# Editing a minibinder against a bacterial pyridoxamine 5'-phosphate oxidase domain protein

The target is a bacterial pyridoxamine 5'-phosphate oxidase N-terminal domain-containing protein, or possibly one domain of it: MFSDEVKSYVERSVLCWLATVDAEGWPNVSPKEIFTAYDDERLIIANVASPGSVRNLLRVERACVSFIDVFVQKGFKVRGRAQLVWASDPRYRELLTPLEDMAGGKFSINGIIEVWADEVEAILAPSYRFYPETTEGEQVEGAMVAYGVRPAQR

The starting design is an 83-residue minibinder: GLEDFSDDDLKELVADGFDKYKENAKARREDLARFAAFLGVDAKDLEDVLAGEGVDEDLLDEDEFKSVMLAVLRKAAAKARAQ

The predicted pose of the binder on its target:
């Protein structure tokens, strides 16, 4: 399900955005800092404190997770079925390990949102579609100007 | 956040939580604490509510679980509104 390109964008993205729906169909979108691809079919997301997402997922398992490289302005969205993984779940420790490594002790992880992918779609800034000559370098340069930043020294 | 939940929403959330954690009609105190943390409840507030309701056992029946969770979620929602 996840290509190497998808996994690369998971690692490059500072945030993902978790979309869930309530029983009436109203969407909720919450940013998440600590997430990774557990394997080729699953995203795992650390839950620090997200009562709206938890409420929604207790009743409606459908979720969409988006992540992008904001400089390149490309990324992916993953639609699937999400499960809340609690400390009492026998799989909890196995799923927790990569998320704790990413957190570096800065946050207490209070549970895991496990998203089983059903569909993966590319996200592209419109300029890539409308102007075929658009390069990633041009998009990065423009984004750096817009954000007032430059590359970190290597 | 929790401040946007109606009282009926909180009751449903608590019932859903108990159904998730129950084994043999009881839930572990540890799982109650994990559920509260999952919802963003301050651990001190949970400890205060547990003490105030006199709950010191490791296994909670449905009434105990729902009473403690609803009280602490109402407290957390009120704190959020005050900010």
């Amino acid at each position: 399900m996840f290509s190497d390109e998808v996994k690369s964008y998971v690692e490059r993205s500072v945030l993902c955005w978790l979309a869930t729906v309530d029983a009436e169909g109203w969407p909720n979108v919450s940013p998440k800092e600590i997430f990774t691809a557990y394997d080729d079919e699953r995203l795992i997301i650390a839950n620090v404190a997200s009562p709206g997402s938890v409420r929604n997922l207790l009743r409606v398992e459908r979720a969409c997770v988006s992540f992008i490289d904001v400089f390149v302005q490309k990324g992916f969205k993953v639609r699937g079925r999400a499960q809340l993984v609690w400390a009492s779940d026998p799989r909890y420790r196995e799923l927790l390990t990569p998320l704790e490594d990413m957190a570096g002790g800065k946050f207490s992880i209070n549970g895991i949102i496990e998203v089983w992918a059903d569909e993966v779609e590319a996200i592209l800034a419109p300029s890539y579609r409308f102007y075929p000559e658009t390069t990633e370098g041009e998009q990065v340069e423009g984004a750096m100007v817009a954000y007032g930043v430059r590359p970190a020294q290597r | 956040g929790l401040e946007d939940f109606s009282d009926d929403d909180l009751k449903e959330l608590v019932a859903d939580g108990f159904d998730k954690y129950k084994e043999n009609a009881k839930a572990r105190r540890e799982d109650l604490a994990r559920f509260a943390a999952f919802l963003g409840v301050d651990a001190k507030d949970l400890e205060d509510v547990l003490a105030g309701e006199g709950v010191d056992e490791d296994l909670l029946d449905e009434d105990e679980f729902k009473s403690v969770m609803l009280a602490v979620l109402r407290k957390a929602a009120a704190k959020a509104r005050a900010q």

The site joins a helical stretch of the target, carrying Pro51, Val54, Arg55 and Arg59, to a patch of strands and loops around Asn47, Leu84, Trp86 and Asn110. The binder's opening loop lies against Pro51 and Arg55, and its first helix offers acidic side chains to both arginines. Its second helix sets Phe38 among the strands, and both helices touch Trp86.

Nothing here has been made or tested in a laboratory; every structure and binding effect is a prediction. Each mutant is compared with the parent sequence, meaning the best design so far.

## 1. Phe5Trp

The Phe5Trp mutant is predicted to be less able to bind the target. Phe5, in the binder's opening loop, rests against the target's Arg55. The mutant cannot be placed reliably, so its contacts are unknown, but the larger indole may not fit here. The parent sequence stays.

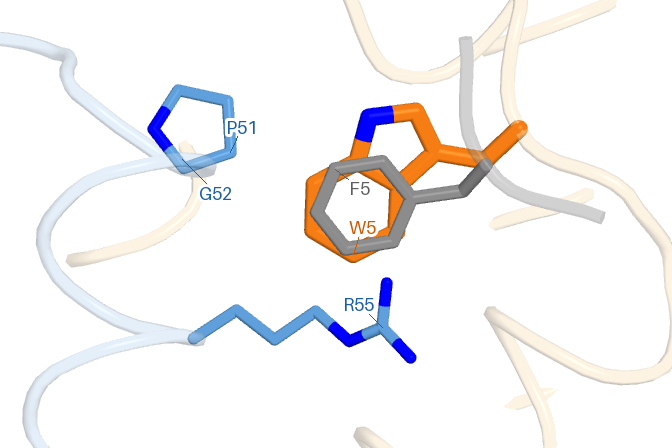
Phe5Trp beside target Pro51, Gly52 and Arg55, with the old side chain gray, the new one orange and the target's residues blue. Only one of the repeated predictions is pictured each time, with dashes for its possible hydrogen bonds; the text goes by what most predictions agree on, which may be fewer bonds.

## 2. Glu12Ser, Asp16Ala and Gly40His

The computed verdict on Glu12Ser, Asp16Ala and Gly40His together is a loss. Glu12 and Asp16, on the first helix, both form salt bridges with the target's Arg59, while loop residue Gly40 grazes its Ala49. Removing both acids may leave the arginine without a partner, but with three edits and an uncertain pose, no single cause can be assigned.

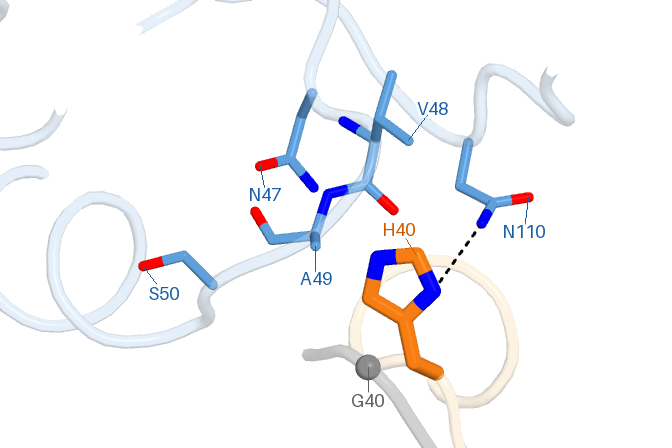
Gly40His near target Asn47, Val48, Ala49, Ser50 and Asn110.

## 3. Asp16Tyr, Asp31Gln and Gly40Asp

According to the prediction, Asp16Tyr, Asp31Gln and Gly40Asp make the binder worse at holding the target. Tyrosine replaces a charged partner of target Arg59 with a bulky ring. Asp31, on the second helix, and Gly40 only brush target Ser88 and Ala49, respectively. No dependable pose emerges to separate the effects.

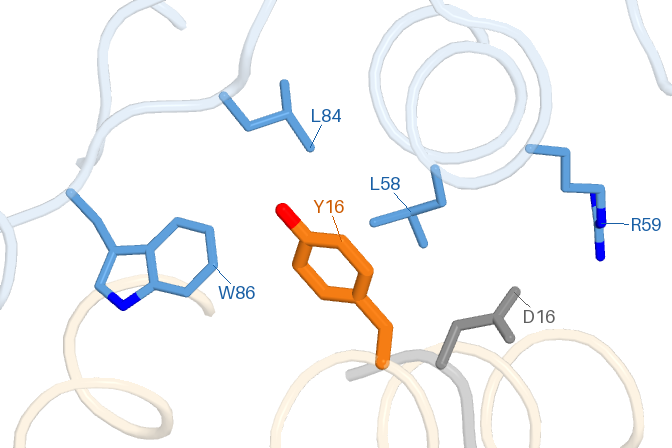
Asp16Tyr with target Leu58, Arg59, Leu84 and Trp86.

## 4. Phe5Tyr, Asp9Glu and Leu39Ala

Phe5Tyr, Asp9Glu and Leu39Ala are expected to leave the binder less able to bind. Phe5 and Asp9 both lie against target Arg55, Asp9 through a salt bridge, and Leu39 covers target Pro51 and Val54. Alanine offers much less nonpolar surface than leucine, a plausible cost, though the mutant's placement is too uncertain to confirm it.

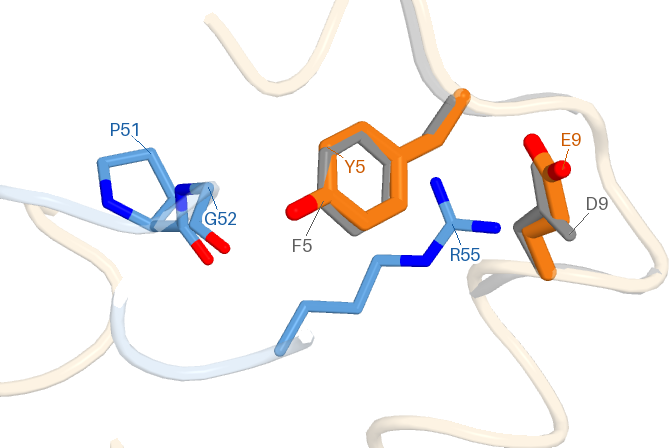
Phe5Tyr and Asp9Glu, laid onto the parent's pose, near target Pro51, Gly52 and Arg55.

## 5. Ala15Asp

For Ala15Asp, the predicted verdict is neutral. Position 15 is on the first helix, but neither side chain makes lasting contact with the target, so the added charge probably meets solvent. The parent sequence is still the starting design.

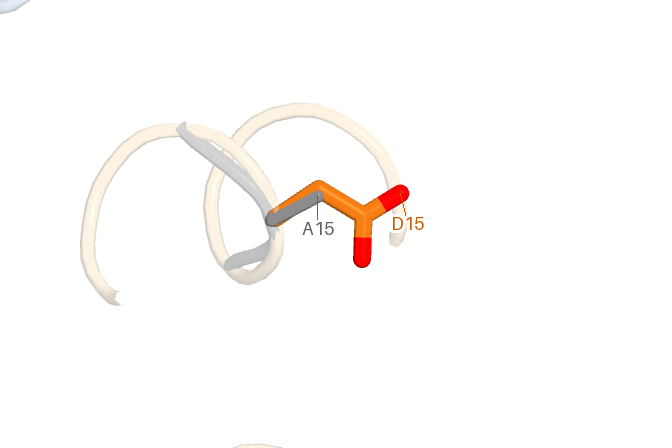
Ala15Asp, with the old binder laid onto the new pose and no target residue close enough to draw.

## 6. Lys20Arg, Asp31Val and Phe35Asn

With Lys20Arg, Asp31Val and Phe35Asn, the modelled hold on the target is weaker. Lys20 and Phe35 reach the target's Trp86 from different helices, and Asp31 skims its Ser88. A small polar asparagine seems a poor neighbor for an indole ring, but the edits come together and yield no trustworthy pose.

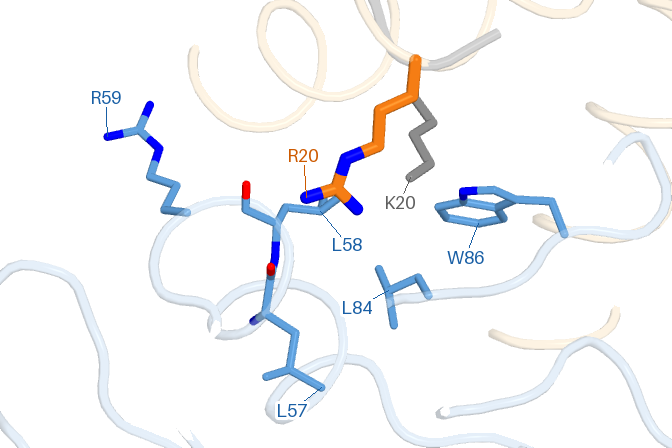
Lys20Arg, laid onto the parent's pose, near target Leu58, Arg59, Leu84 and Trp86.

## 7. Ala15Asp, Tyr21Phe and Phe35Leu

The mutant carrying Ala15Asp, Tyr21Phe and Phe35Leu is predicted to be better able to bind. Phe21 keeps the tyrosine's contact with target Trp86, without the hydroxyl. Leu35 also keeps its contact with Trp86 and adds target Leu58, while Asp15 still has no steady partner.

Elsewhere, binder Phe5 reaches target Gly52, Lys20 forms a salt bridge with target Glu61, and Arg34 hydrogen-bonds to target Ser88, although Glu12 no longer lies against Arg59. Since Ala15Asp was neutral alone, a better nonpolar fit around Trp86 is the likelier explanation, but neither of the other edits is isolated. All three enter the parent sequence.

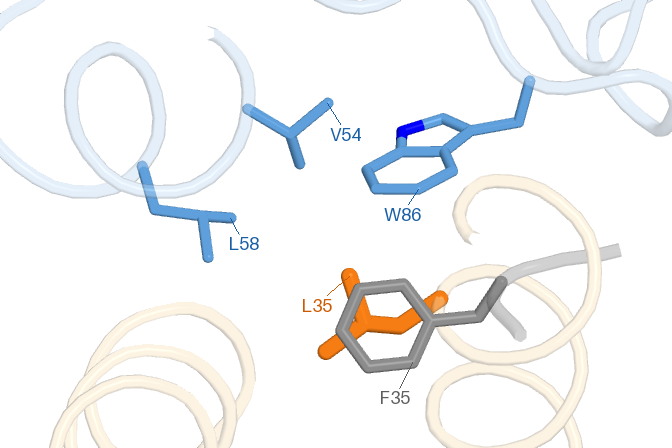
Phe35Leu among target Val54, Leu58 and Trp86.

## 8. Gly40His

Gly40His, taken alone, is computed to be a loss. Gly40, just past the second helix, now only grazes target Asn110. Histidine hydrogen-bonds to that residue and to the backbone of target Val48, so the contacts do not explain the result. Perhaps the loop needs a backbone shape that glycine adopts most easily.

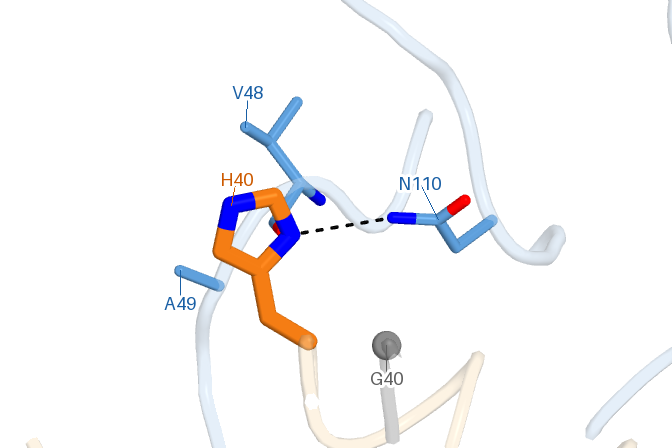
Gly40His beside target Val48, Ala49 and Asn110.

## 9. Leu35Trp

According to the prediction, Leu35Trp makes the binder far worse at holding the target. Leu35 fits against the target's Leu58 and Trp86, and with tryptophan there is no convincing pose. The space is probably too tight for two fused rings.

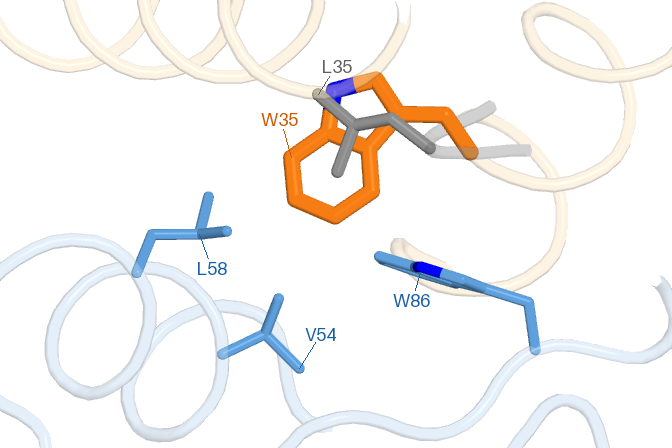
Leu35Trp with target Val54, Leu58 and Trp86.

## 10. Gly17Ile

Gly17Ile is expected to leave the binder much less able to bind. Gly17, in the first helix, lightly touches target Leu58, and the mutant cannot be positioned with confidence. A faint contact need not mean spare room: the lack of a side chain may be what lets this helix approach so closely.

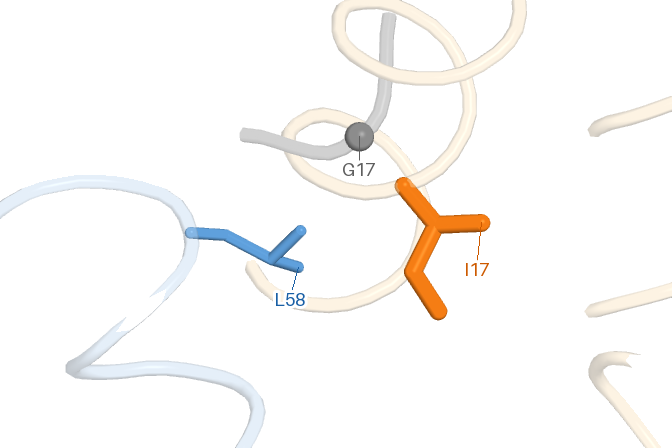
Gly17Ile next to target Leu58.

## 11. Gly40Leu

The predicted verdict on Gly40Leu is a loss. Leucine rests against target Ala49 and Asn110, where glycine hardly made contact, but binder Leu35 loses target Leu58. A polar and a nonpolar replacement have now each added local contacts without benefit, suggesting that a side chain here disturbs the loop or the helix before it.

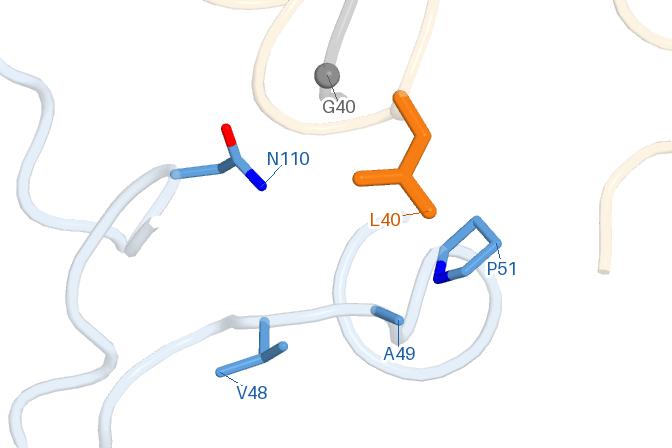
Gly40Leu near target Val48, Ala49, Pro51 and Asn110.

## 12. Phe5Met

In the prediction, Phe5Met makes the binder no better or worse at holding the target. Phe5 covers target Pro51, Gly52 and Arg55, whereas methionine keeps only Pro51. Binder Glu12 gains a salt bridge with Arg55, which may compensate. A flexible chain seems acceptable where the larger tryptophan was not, and the parent sequence keeps Phe5.

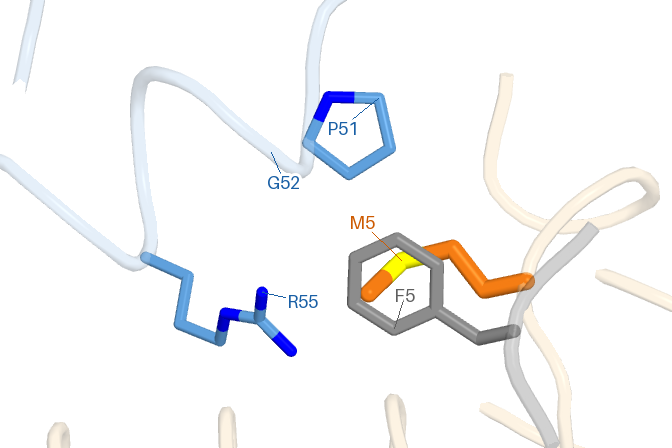
Phe5Met beside target Pro51, Gly52 and Arg55.

## 13. Leu35Met

The Leu35Met mutant is predicted to be less able to bind. Leucine's firm contacts with target Leu58 and Trp86 fade to glancing ones. Methionine is similar in size and also nonpolar, so the difference probably lies in shape, with branched leucine filling this space better.

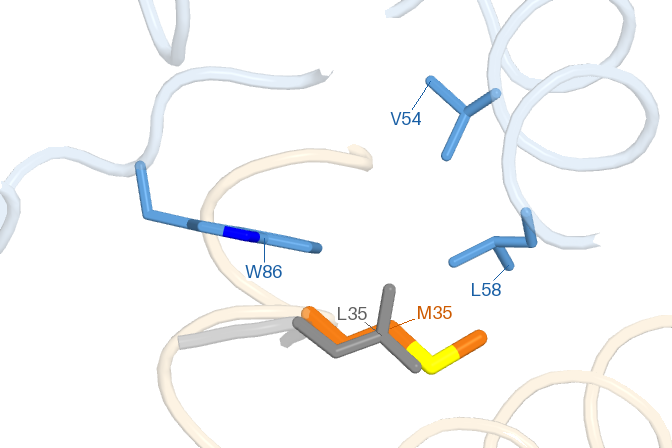
Leu35Met among target Val54, Leu58 and Trp86.

## 14. Gly1Val, Leu2Tyr and Gly40Gln

The computed verdict on Gly1Val, Leu2Tyr and Gly40Gln is a large loss. At the binder's N-terminus, Leu2 rests on target Pro51 and Gly1 brushes it, while Gly40 lies by target Asn110. All three edits add bulk, and no reliable pose remains. The result agrees with the other Gly40 replacements, but the terminal edits may contribute too.

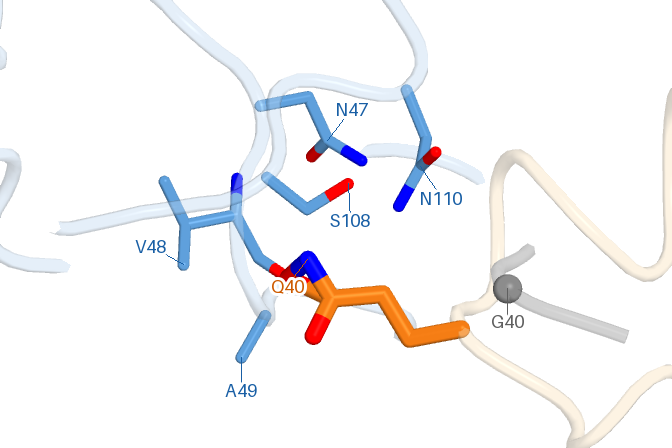
Gly40Gln near target Asn47, Val48, Ala49, Ser108 and Asn110.

## 15. Arg34Lys

According to the prediction, Arg34Lys makes the binder far better at holding the target. Arg34, on the second helix, lies against target Trp86 and hydrogen-bonds to target Ser88. Lysine keeps the positive charge and the Trp86 contact but gives up the hydrogen bond.

The gains appear elsewhere: binder Glu12 and Asp19 form salt bridges with target Arg55 and Arg59, respectively, and Phe38 reaches target Ile112. The slimmer side chain may let both helices settle more closely. Lys34 joins the parent sequence.

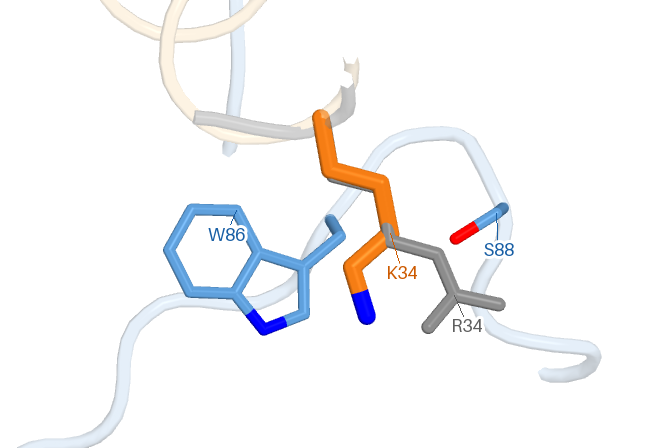
Arg34Lys beside target Trp86 and Ser88.

## 16. Asp8Ala

Asp8Ala is expected to leave the binder about as able to bind as before. Neither residue at this first-helix position stays in touch with the target, so the charge appears dispensable. The parent sequence retains Asp8.

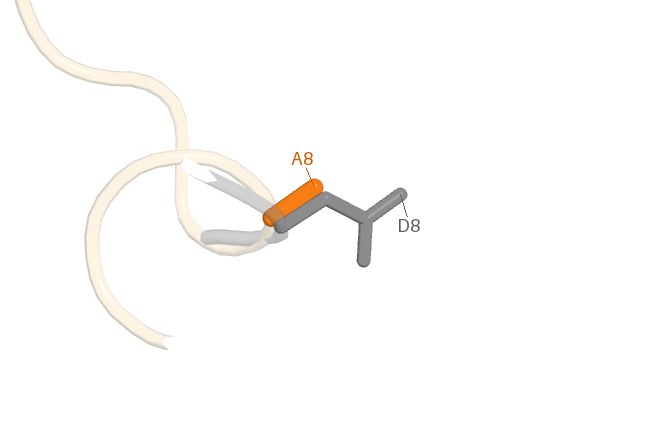
Asp8Ala, with no target residue close enough to draw.

## 17. Asp16Ser, Leu35Phe and Phe38Leu

For Asp16Ser, Leu35Phe and Phe38Leu, the predicted verdict is a large loss. Phe38 nestles among target Asn47, Val54, Leu84, Trp86, Gly111 and Ile112. Leucine keeps the backbone hydrogen bond to Asn47 but otherwise rests only on Asn110. Phe35 holds target Leu58 but loses Trp86, and Ser16 holds Leu58 but loses target Arg59.

Binder Glu12 shifts from Arg55 to Arg59 as Asp19 loses its salt bridge, and Lys20 picks up Trp86. The vacated Phe38 pocket is the most conspicuous change, although its share of the loss is unknown.

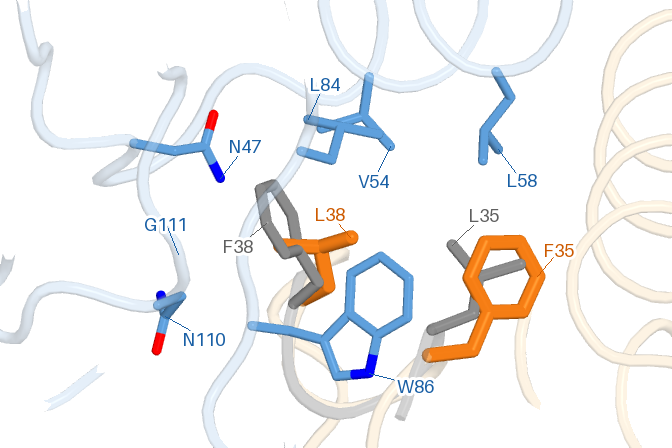
Phe38Leu and Leu35Phe with target Asn47, Val54, Leu58, Leu84, Trp86, Asn110 and Gly111.

## 18. Asp16Ala

By itself, Asp16Ala makes the binder better at holding the target, according to the prediction. Alanine gives up the salt bridge with target Arg59 but still lies against Leu58 and Arg59. Binder Glu12 moves its salt bridge from Arg55 to Arg59, which also has Asp19 as a partner.

A third acid may be unnecessary, and alanine both favors a helix and suits a leucine neighbor. Mutant 2 included this edit, but on a different parent and with Glu12 and Gly40 also replaced. Ala16 is carried into the parent sequence.

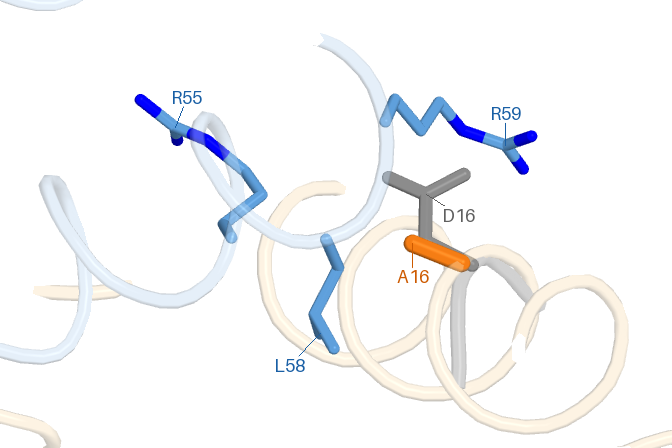
Asp16Ala near target Arg55, Leu58 and Arg59.

## 19. Glu12Pro, Asp15Asn and Phe21Tyr

Glu12Pro, Asp15Asn and Phe21Tyr are predicted to leave the binder far less able to bind. Pro12 loses the salt bridge to target Arg59 and only grazes Arg55. Asn15 loses the aspartate's faint contact with Arg59, while Tyr21 still meets target Trp86.

Farther away, binder Phe5 loses target Gly52 and Leu39 loses target Pro51. Proline lacks the backbone NH that a helix relies on, so distortion of the first helix is a plausible cause, though the edits are not separated.

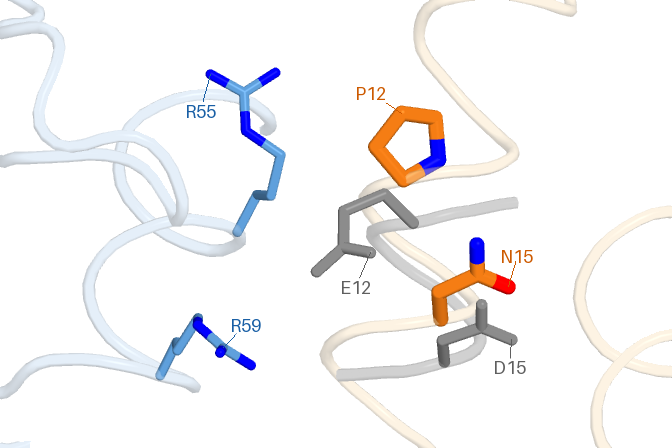
Glu12Pro and Asp15Asn beside target Arg55 and Arg59.

## What this target wants from a binder

The best design overall is mutant 18: GLEDFSDDDLKELVDAGFDKFKENAKARREDLAKLAAFLGVDAKDLEDVLAGEGVDEDLLDEDEFKSVMLAVLRKAAAKARAQ

It carries Ala15Asp, Asp16Ala, Tyr21Phe, Arg34Lys and Phe35Leu. Its interface is modelled with confidence, and it is predicted to bind far better than the starting design.

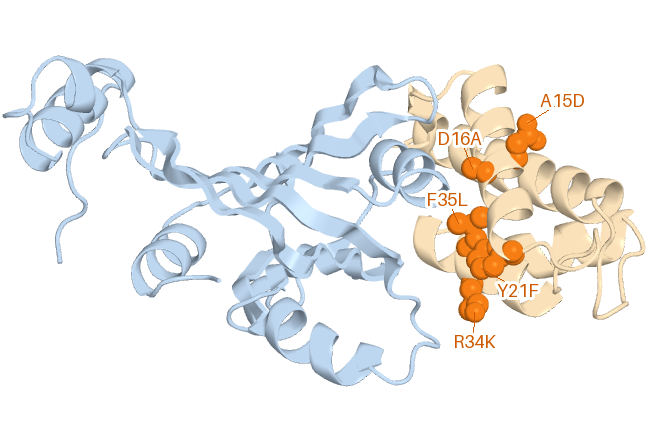
The whole final complex, with the target pale blue, the binder pale orange and the side chains that differ from the start as orange spheres.

The predictions favor a closely fitted nonpolar center. Binder Phe38 spreads its ring across the target's strands, Val54 and Trp86, while branched Leu35 spans target Leu58 and Trp86. An aromatic ring at binder position 21 and lysine, in preference to arginine, at 34 also lie against Trp86. Nonpolar Leu2, Phe5 and Leu39 cover target Pro51, with methionine tolerated at 5.

Around this center, the favored design matches charges: binder Asp9 pairs with target Arg55, Glu12 and Asp19 with Arg59, and Lys20 with Glu61. Leu13 lies along Arg55, and position 16 prefers a small alanine to a further acid. Binder positions 8 and 15 appear indifferent between alanine and aspartate.

The predictions argue against tryptophan at binder positions 5 or 35, methionine at 35, and replacing Gly17 or Gly40 with larger residues. Less certainly, because these edits came in groups, they also disfavor shrinking Phe38 or Leu39 and putting proline at 12. They reward side chains that let both helices sit well on the target, even at the price of an individual hydrogen bond or salt bridge.